The target was a RelE/ParE family toxin of a type II toxin-antitoxin system from Gammaproteobacteria, with this sequence: MSYFFHPAAEAEYLESIAYYESKRPGLGATYLGEFERAMEAICESPHRNPVERRPDVRRMRMKRFPFTVLYREKANIVQVLAVAHNRRRPQYWLGRL

The starting binder was a nanobody of 121 residues: QVQLQESGGGLVQAGGSLRLSCAASGTDSLIIRMGWYRQAPGKEREFVAAITISGRTNYADSVKGRFTISRDNAKNTVYLQMNSLKPEDTAVYYCAVRALDVPPASSENYWGQGTQVTVSS

The predicted pose of the binder on its target:
Amino acid sequence: MSYFFHPAAEAEYLESIAYYESKRPGLGATYLGEFERAMEAICESPHRNPVERRPDVRRMRMKRFPFTVLYREKANIVQVLAVAHNRRRPQYWLGRL
Amino acid sequence: QVQLQESGGGLVQAGGSLRLSCAASGTDSLIIRMGWYRQAPGKEREFVAAITISGRTNYADSVKGRFTISRDNAKNTVYLQMNSLKPEDTAVYYCAVRALDVPPASSENYWGQGTQVTVSS
């Protein structure tokens, strides 16, 4: 199964990579790698993870970084709705539905 | 501005091997994805292989098991080892990279000029 980003989610993802790379060389690459592992798990079993907002928005925590991937599956494709720092206001991404 | 220098193309007999290289230079931008596309005469450009800065790879089905992509992050260089070459692999091979600038984060895609690979039977 493949995935695509909501534009605002992609912006969050790119900003986070740049942020971590600015803190230490190579840390942005590590962040990117953990996101790719999360997406691999999501795309393998998109309904395994807990529901964040009914009926179809689910969440998966990224390893090593304080981020959560918010997504939904439609028509055998996963849409990434947010790549959210865990301290962000809950469900700030509602406007992306 | 990212500048791309491709090398390694040429003429080879079927069953042979070639190794393509592409070096990215001219910027301190983070090169988050590097890869190869190809275009045969009269056909659309098609994806061949890509590798991310974290080392995860993706291949087109037509090249799986024959081609291997790798990168040297210190040199910002991507390689494509092409084994068991077939006449259908004949194409211009283009290097492509995605570069990320730091805040505000933005990304751009850059393309090389292409290198000819010709596989004779």

Numbering runs sequentially along each chain and follows no antibody scheme. All structures and binding outcomes described here came from computational prediction, and none was measured.

The site lay on the target's helices, where nonpolar Leu14, Ile17, Ala18, Ala29 and Leu32 were interspersed with small Ser22, Gly28 and Gly33 and acidic Glu10, Glu15, Glu21 and Glu36. In the starting binder's CDR1, Leu30 rested against target Glu21 and Ile32 against target Leu32. In CDR2, Ile53 covered target Ala29 and Leu32, Thr52 and Ser54 hydrogen-bonded to target Glu36, and Arg56 formed salt bridges with target Glu36 and Glu40. In CDR3, Arg98 paired with target Glu10, and Leu100 lay across target Leu14, Ile17 and Ala18. Binder Ala105 touched target Leu14 and Glu15, bonding to the latter through its backbone.

Each variant was built on the best design so far, called the incumbent, and compared with it.

Variant T52S+I53V was predicted to stabilize binding, and it became the incumbent. Each edit trimmed one carbon from a CDR2 side chain. Binder Ser52 gave up threonine's packing against target Glu36 but kept the hydrogen bond, while Val53 still covered target Ala29 and Leu32. The smaller pair may have seated more easily against the helix, though neither edit could be credited alone.

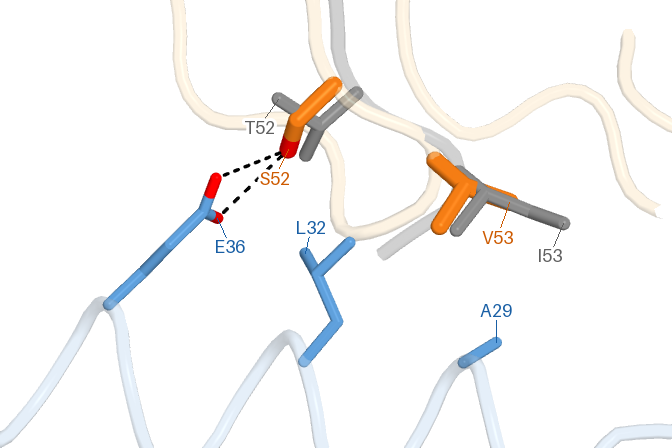
T52S+I53V beside target Ala29, Leu32 and Glu36, with old side chains in gray, new ones in orange and target residues in blue. In every panel, a dashed line is a polar contact in that particular model; the text goes by what most predictions agree on, which may be fewer bonds.

With D101N, predicted affinity rose, and the edit was carried forward. Neither aspartate nor asparagine at this CDR3 position made a lasting contact with the target, so contacts did not explain the gain. One possibility was that removing a negative charge eased the approach to a surface rich in glutamate.

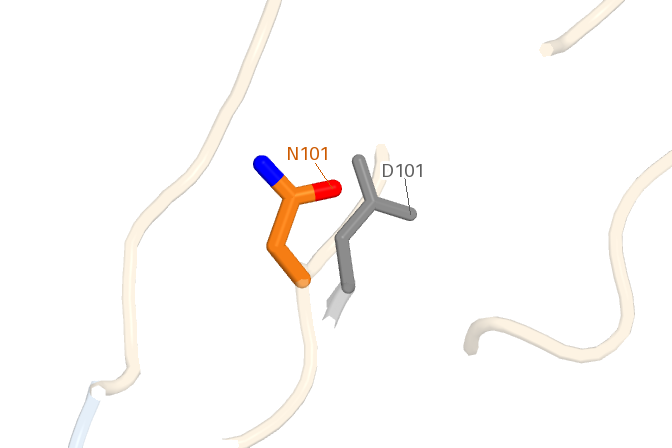
Close-up of D101N, with no target residue near enough to be drawn.

S52R+S54Y+R98A+L100Y made the modelled binder far less sticky toward the target, and no reliable bound arrangement emerged. The edits replaced both serines that bonded to target Glu36, the arginine that paired with target Glu10, and the leucine on the nonpolar patch. With so much altered in CDR2 and CDR3, the loss could not be assigned to any one edit.

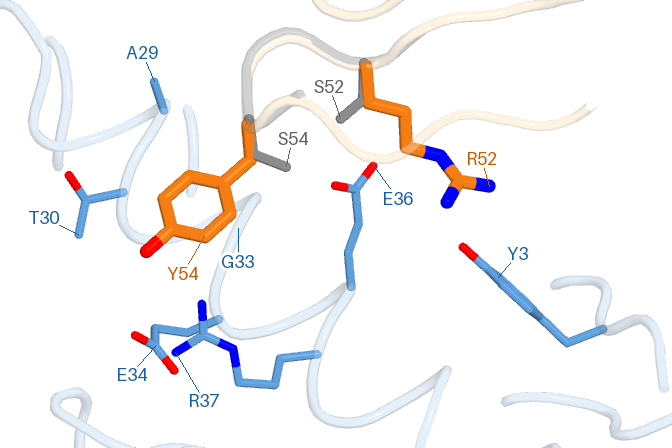
S52R and S54Y laid onto the earlier design's pose, near target Ala29, Gly33, Glu36 and Arg37.

The R98K+V102I variant, set against the incumbent, was a weaker binder in the prediction. Binder Ile102 gained contact with target Ala18, but Lys98 did not sustain the salt bridge to target Glu10, and binder Ala105 lost its backbone bond to target Glu15. Lysine keeps the positive charge, yet it is shorter than arginine and lacks the flat guanidinium group that can engage both oxygens of a carboxylate. That difference may have mattered here.

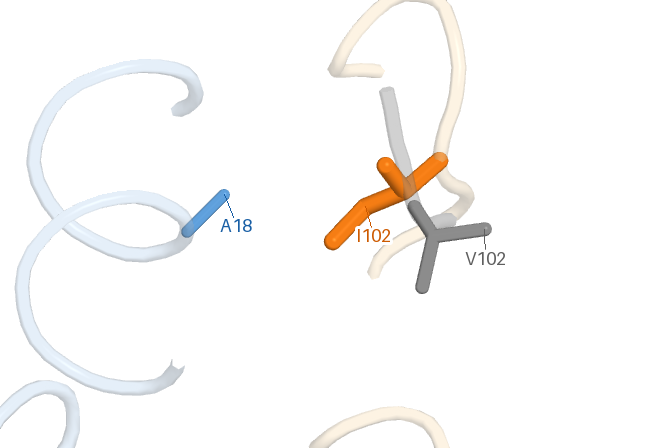
Close-up of V102I next to target Ala18.

Variant L30T+A105R was computed to lower affinity. Binder Arg105 formed a salt bridge with target Glu15, and neighboring Pro104 gained a backbone bond to that residue and contact with target Ala18. In exchange, position 105 lost its own backbone bond and its contact with target Leu14, and binder Leu100 came away from target Ile17. In CDR1, Thr30 grazed only target Glu21, where leucine had also brushed Ile17, Gly28 and Ala29. The new contacts apparently did not repay the lost nonpolar coverage.

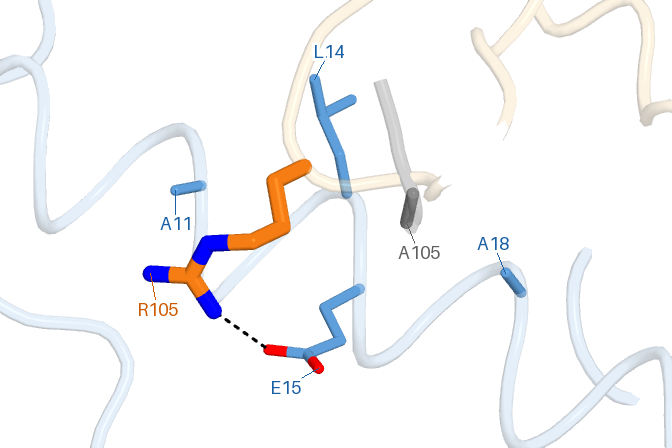
A105R among target Ala11, Leu14, Glu15 and Ala18.

For I32V+S52H+V53T+S107A, the predicted verdict was strongly destabilizing, and the model could not place the binder with confidence. Binder Ile32 and Val53 had both lain against target Leu32, and the edits shortened one and made the other polar. Meanwhile, a ring replaced the serine bonded to target Glu36, and binder Ser107, which had touched target Leu14, lost its hydroxyl. Any of these changes could have contributed.

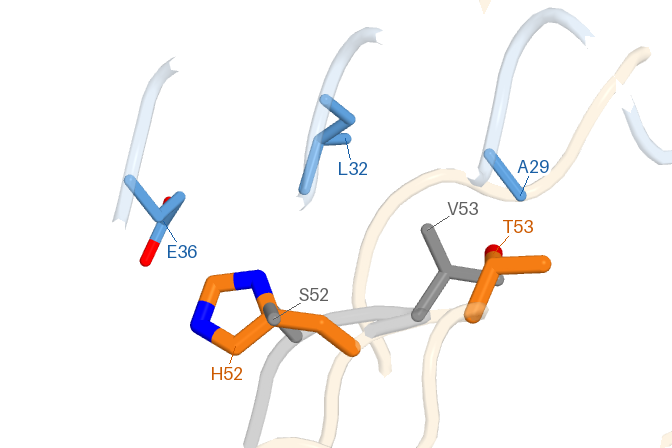
S52H and V53T facing target Ala29, Leu32 and Glu36.

Variant S29Y+I32L+V102I+P104T increased predicted affinity and took over as incumbent. Binder Ile102 now lay against target Ala18, Glu21 and Ser22, binder Leu30 settled onto target Glu21, and the new leucine at position 32 kept the contact with target Leu32. Neither Tyr29 nor Thr104 of the binder held a steady contact, and Ala105 lost its packing on target Leu14 and its backbone bond to Glu15. Removing the proline may have let CDR3 lie differently along the helix, but this variant could not separate the edits.

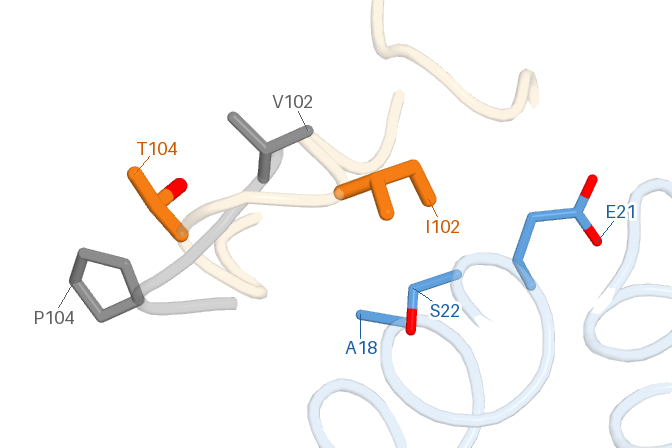
V102I and P104T with target Ala18, Glu21 and Ser22.

S52Y+V53M left the binder much less sticky in the model. Binder Met53 covered the same target residues as valine, but Tyr52 only skimmed target Glu36 and lost the hydrogen bond. Binder Arg56 also left Glu36, and Ile102 left target Ser22. New contacts from binder Ser54 to target Glu36 and from Leu30 to target Ala29 did not compensate. The larger side chains probably shifted how CDR2 sat.

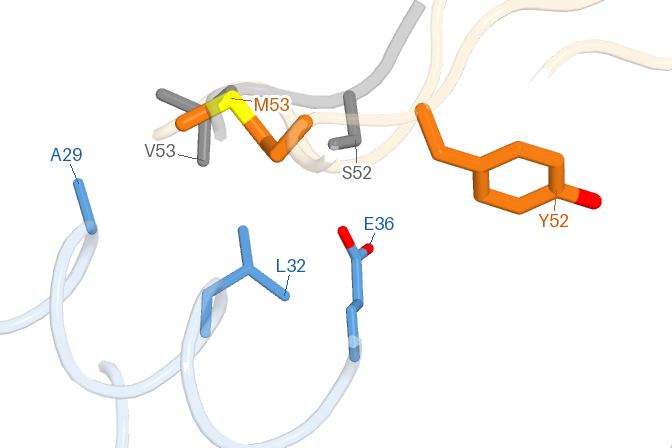
S52Y+V53M beside target Ala29, Leu32 and Glu36.

The L32W+S52H+R98H+L100V variant was predicted to be a far weaker binder than the incumbent. Binder Trp32 still touched target Leu32, but His98 lost the salt bridge to target Glu10, and the shorter Val100 no longer reached target Ala18. Neither His52 nor Ser54 of the binder hydrogen-bonded to target Glu36, although Arg56 formed a salt bridge with it. Binder Leu30 moved from target Glu21 to Gly28 and Ala29, and Val53 lost Ala29, suggesting a disturbance across the interface.

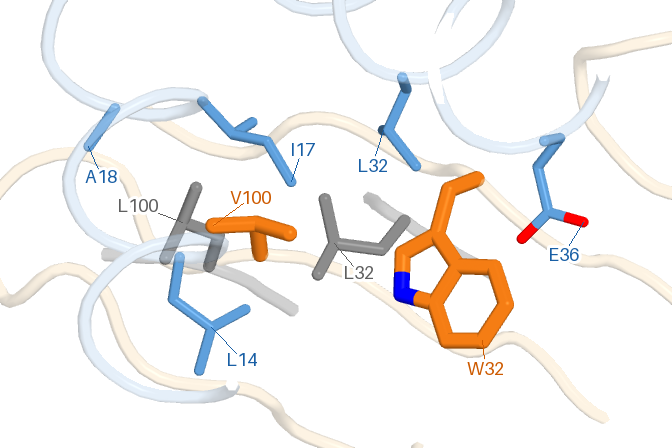
L32W and L100V with target Leu14, Ile17, Ala18, Leu32 and Glu36.

Variant R98G sharply lowered computed affinity and left no dependable pose. This single edit removed the side chain that had paired with target Glu10, which pointed to binder Arg98 as an anchor. Glycine also loosens a backbone, so extra flexibility at the base of CDR3 might have added to the loss.

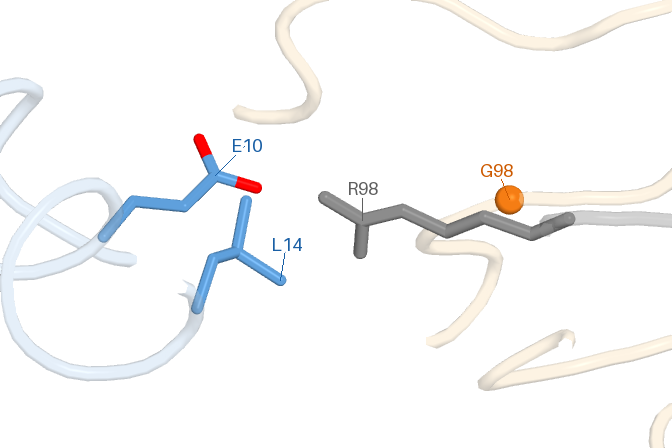
R98G near target Glu10 and Leu14.

L32N+R56N was judged by the model to be heavily destabilizing for binding, and the binder's placement became uncertain. Asparagine at binder position 32 offered a polar amide to target Leu32, which has no side-chain group to bond with it. At position 56, asparagine removed the long, positive side chain that had rested on target Glu36. Both were plausible costs, and their shares were unknown.

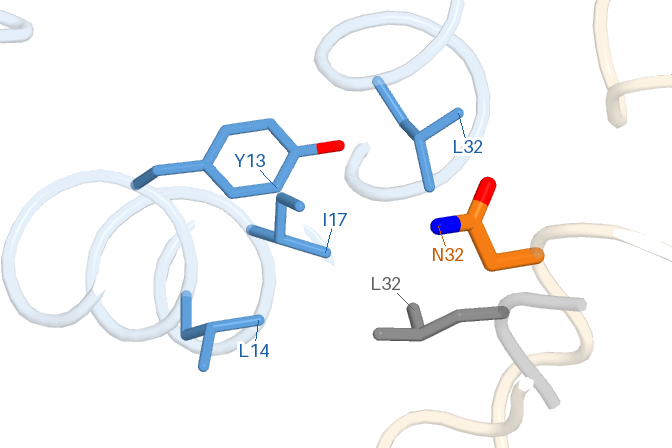
L32N facing target Tyr13, Leu14, Ile17 and Leu32.

With L30Y+V53L+R56Y+L100E, predicted affinity fell far below the incumbent's, and no convincing complex formed. Binder Leu100 had covered target Leu14, Ile17 and Ala18, so glutamate there would bring a negative charge to a nonpolar patch flanked by acids. That was a likely liability, but the variant also enlarged binder residues 30 and 53 and removed the positive charge beside target Glu36.

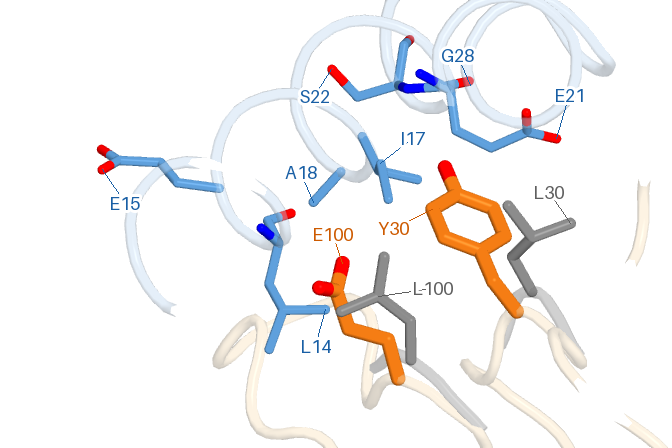
L30Y and L100E laid onto the earlier design's pose, near target Leu14, Ile17, Ala18, Glu21 and Gly28.

L30I+S52G+V53N+R56K rendered the binder far less sticky by prediction. Binder Ile30 kept target Glu21 and added Gly28, but Gly52 had no hydroxyl to offer target Glu36. Binder Asn53 lost target Ala29, Lys56 left Glu36 and merely brushed Glu40, and Ile102 lost Ser22. Backbone bonds from binder residues 53 and 54 to target Glu36 appeared, but seemed a poor substitute. Small size alone was evidently no guarantee at position 52.

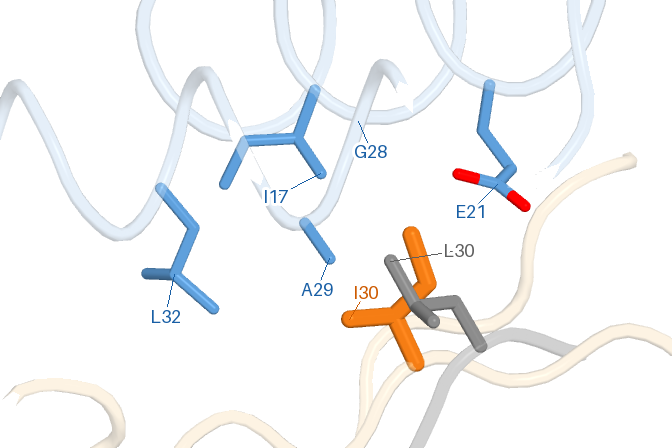
L30I among target Ile17, Glu21, Gly28, Ala29 and Leu32.

The I102V variant was predicted to bind about as well as the incumbent, which stayed in place. Binder Val102 touched target Ala18, Glu21 and Ser22 just as isoleucine had, and Leu30 picked up target Gly28. This reversal suggested that the earlier gain from S29Y+I32L+V102I+P104T owed little to isoleucine's extra carbon. The other edits had probably brought position 102 onto the helix.

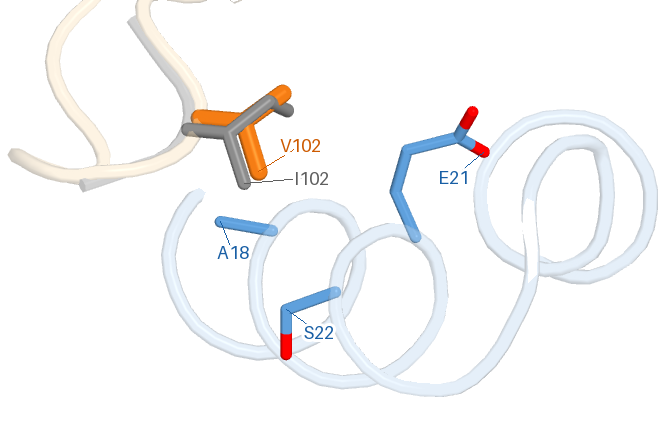
I102V against target Ala18, Glu21 and Ser22.

Variant S54Y carried a large predicted loss of affinity. Binder Tyr54 lay against target Gly33 and Arg37 but gave up serine's hydrogen bond to Glu36. Binder Val53 also lost target Ala29, which Leu30 now touched, and Ile102 lost target Ala18 and Ser22. Since a single CDR2 edit disturbed CDR3 contacts, the ring may have tilted the whole binder.

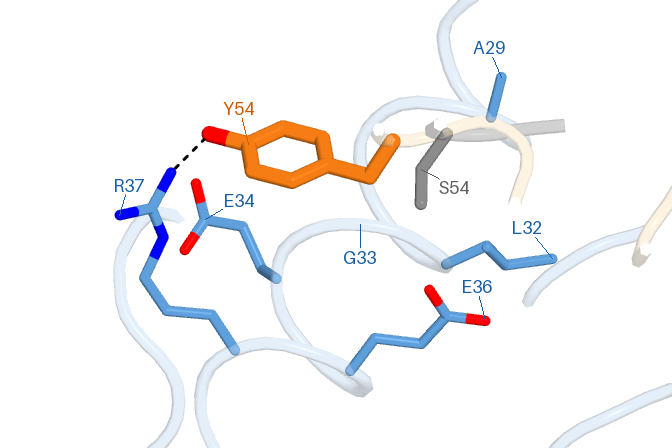
S54Y beside target Leu32, Gly33, Glu36 and Arg37.

For R98L, the computed verdict was severely destabilizing, with no trustworthy pose. Leucine kept a substantial side chain at this binder position but could not pair with target Glu10. Read alongside R98G, this suggested that the lost ionic interaction mattered more than bulk or backbone flexibility.

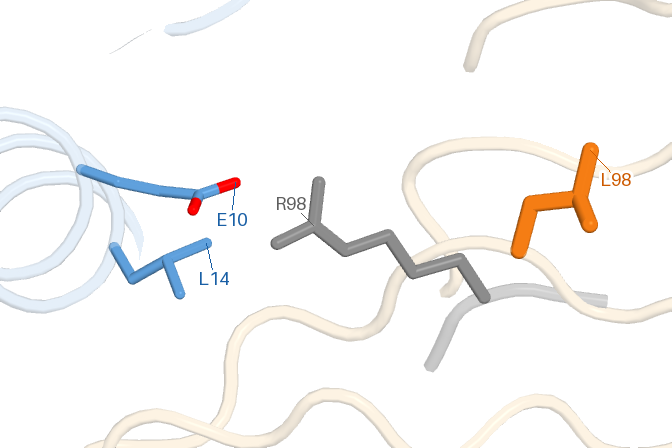
R98L laid onto the earlier design's pose, near target Glu10 and Leu14.

Variant L32I+R98V+L100A+A105V greatly decreased predicted affinity, and the model found no clear way to seat it. Losing binder Arg98 might have been enough, given the single edits there. Binder Ala100 also removed most of the side chain covering target Leu14, Ile17 and Ala18. Little could therefore be learned about the milder changes facing target Leu32 and Glu15.

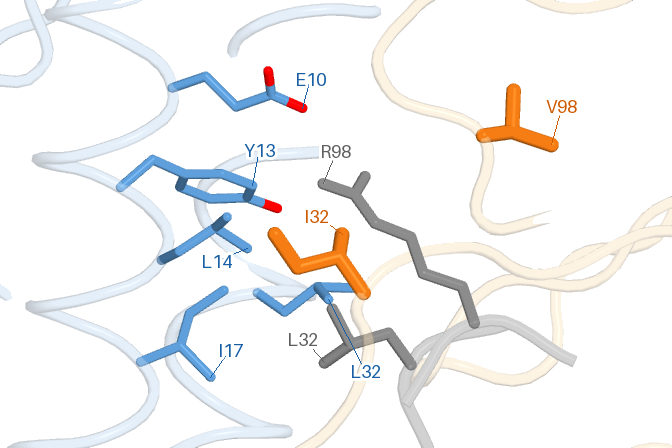
L32I and R98V with target Glu10, Tyr13, Leu14, Ile17 and Leu32.

L32V+S52H made the modelled binder much less sticky toward the target. Binder Val32 scarcely reached target Leu32, and His52 lost the hydrogen bond to target Glu36. Binder Leu30 and Arg56 also came away from target Glu21 and Glu36, respectively. One side chain was perhaps too short and the other too bulky, though their effects were not separated.

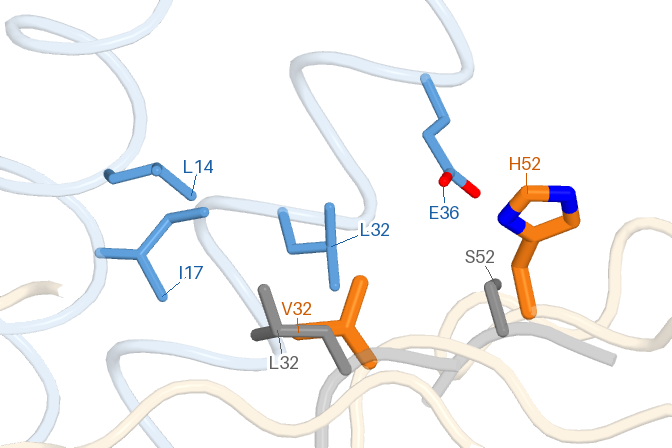
L32V+S52H with target Leu14, Ile17, Leu32 and Glu36.

The best design overall carried S29Y+I32L+T52S+I53V+D101N+V102I+P104T. It was predicted to bind far better than the starting nanobody, with a confidently modelled interface, and this was its sequence: QVQLQESGGGLVQAGGSLRLSCAASGTDYLILRMGWYRQAPGKEREFVAAISVSGRTNYADSVKGRFTISRDNAKNTVYLQMNSLKPEDTAVYYCAVRALNIPTASSENYWGQGTQVTVSS

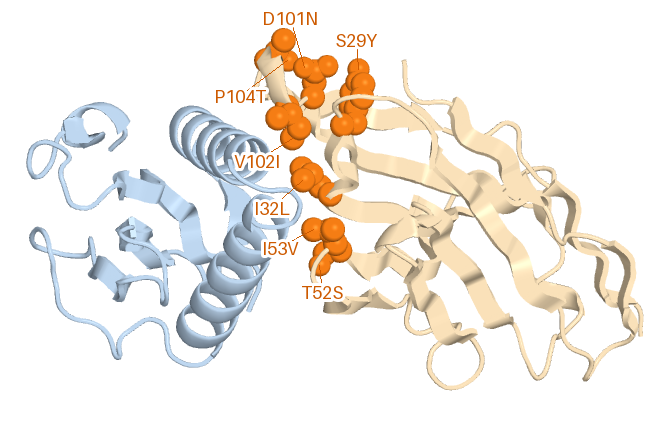
The final complex, with the target in pale blue, the binder in pale orange and side chains that differ from the start as orange spheres.

The predictions favored a binder that covered the target's nonpolar patch and held a glutamate on either side. Single edits gave the clearest support to binder Arg98, paired with target Glu10, and to Ser54, hydrogen-bonded to target Glu36. Binder position 52 also appeared to need a small hydroxyl side chain for Glu36, with Arg56 lying alongside, although that evidence came from combined edits.

Between these anchors, the favored binder side chains were aliphatic and of moderate size: Leu100 on target Leu14, Ile17 and Ala18, Leu32 on the target's own Leu32, and Val53 on target Ala29 and Leu32. At the rim, binder Leu30 met target Glu21, Ala105 met target Glu15, and either isoleucine or valine served at position 102. Asparagine was preferred to aspartate at binder position 101 despite making no steady contact.

The predictions argued against replacing binder Arg98, probably even with lysine, and against bulky side chains at positions 52 and 54. More tentatively, they disfavored polar residues at binder positions 32, 53 and 100, shortened ones at 32 and 100, and new contacts gained at the expense of existing packing.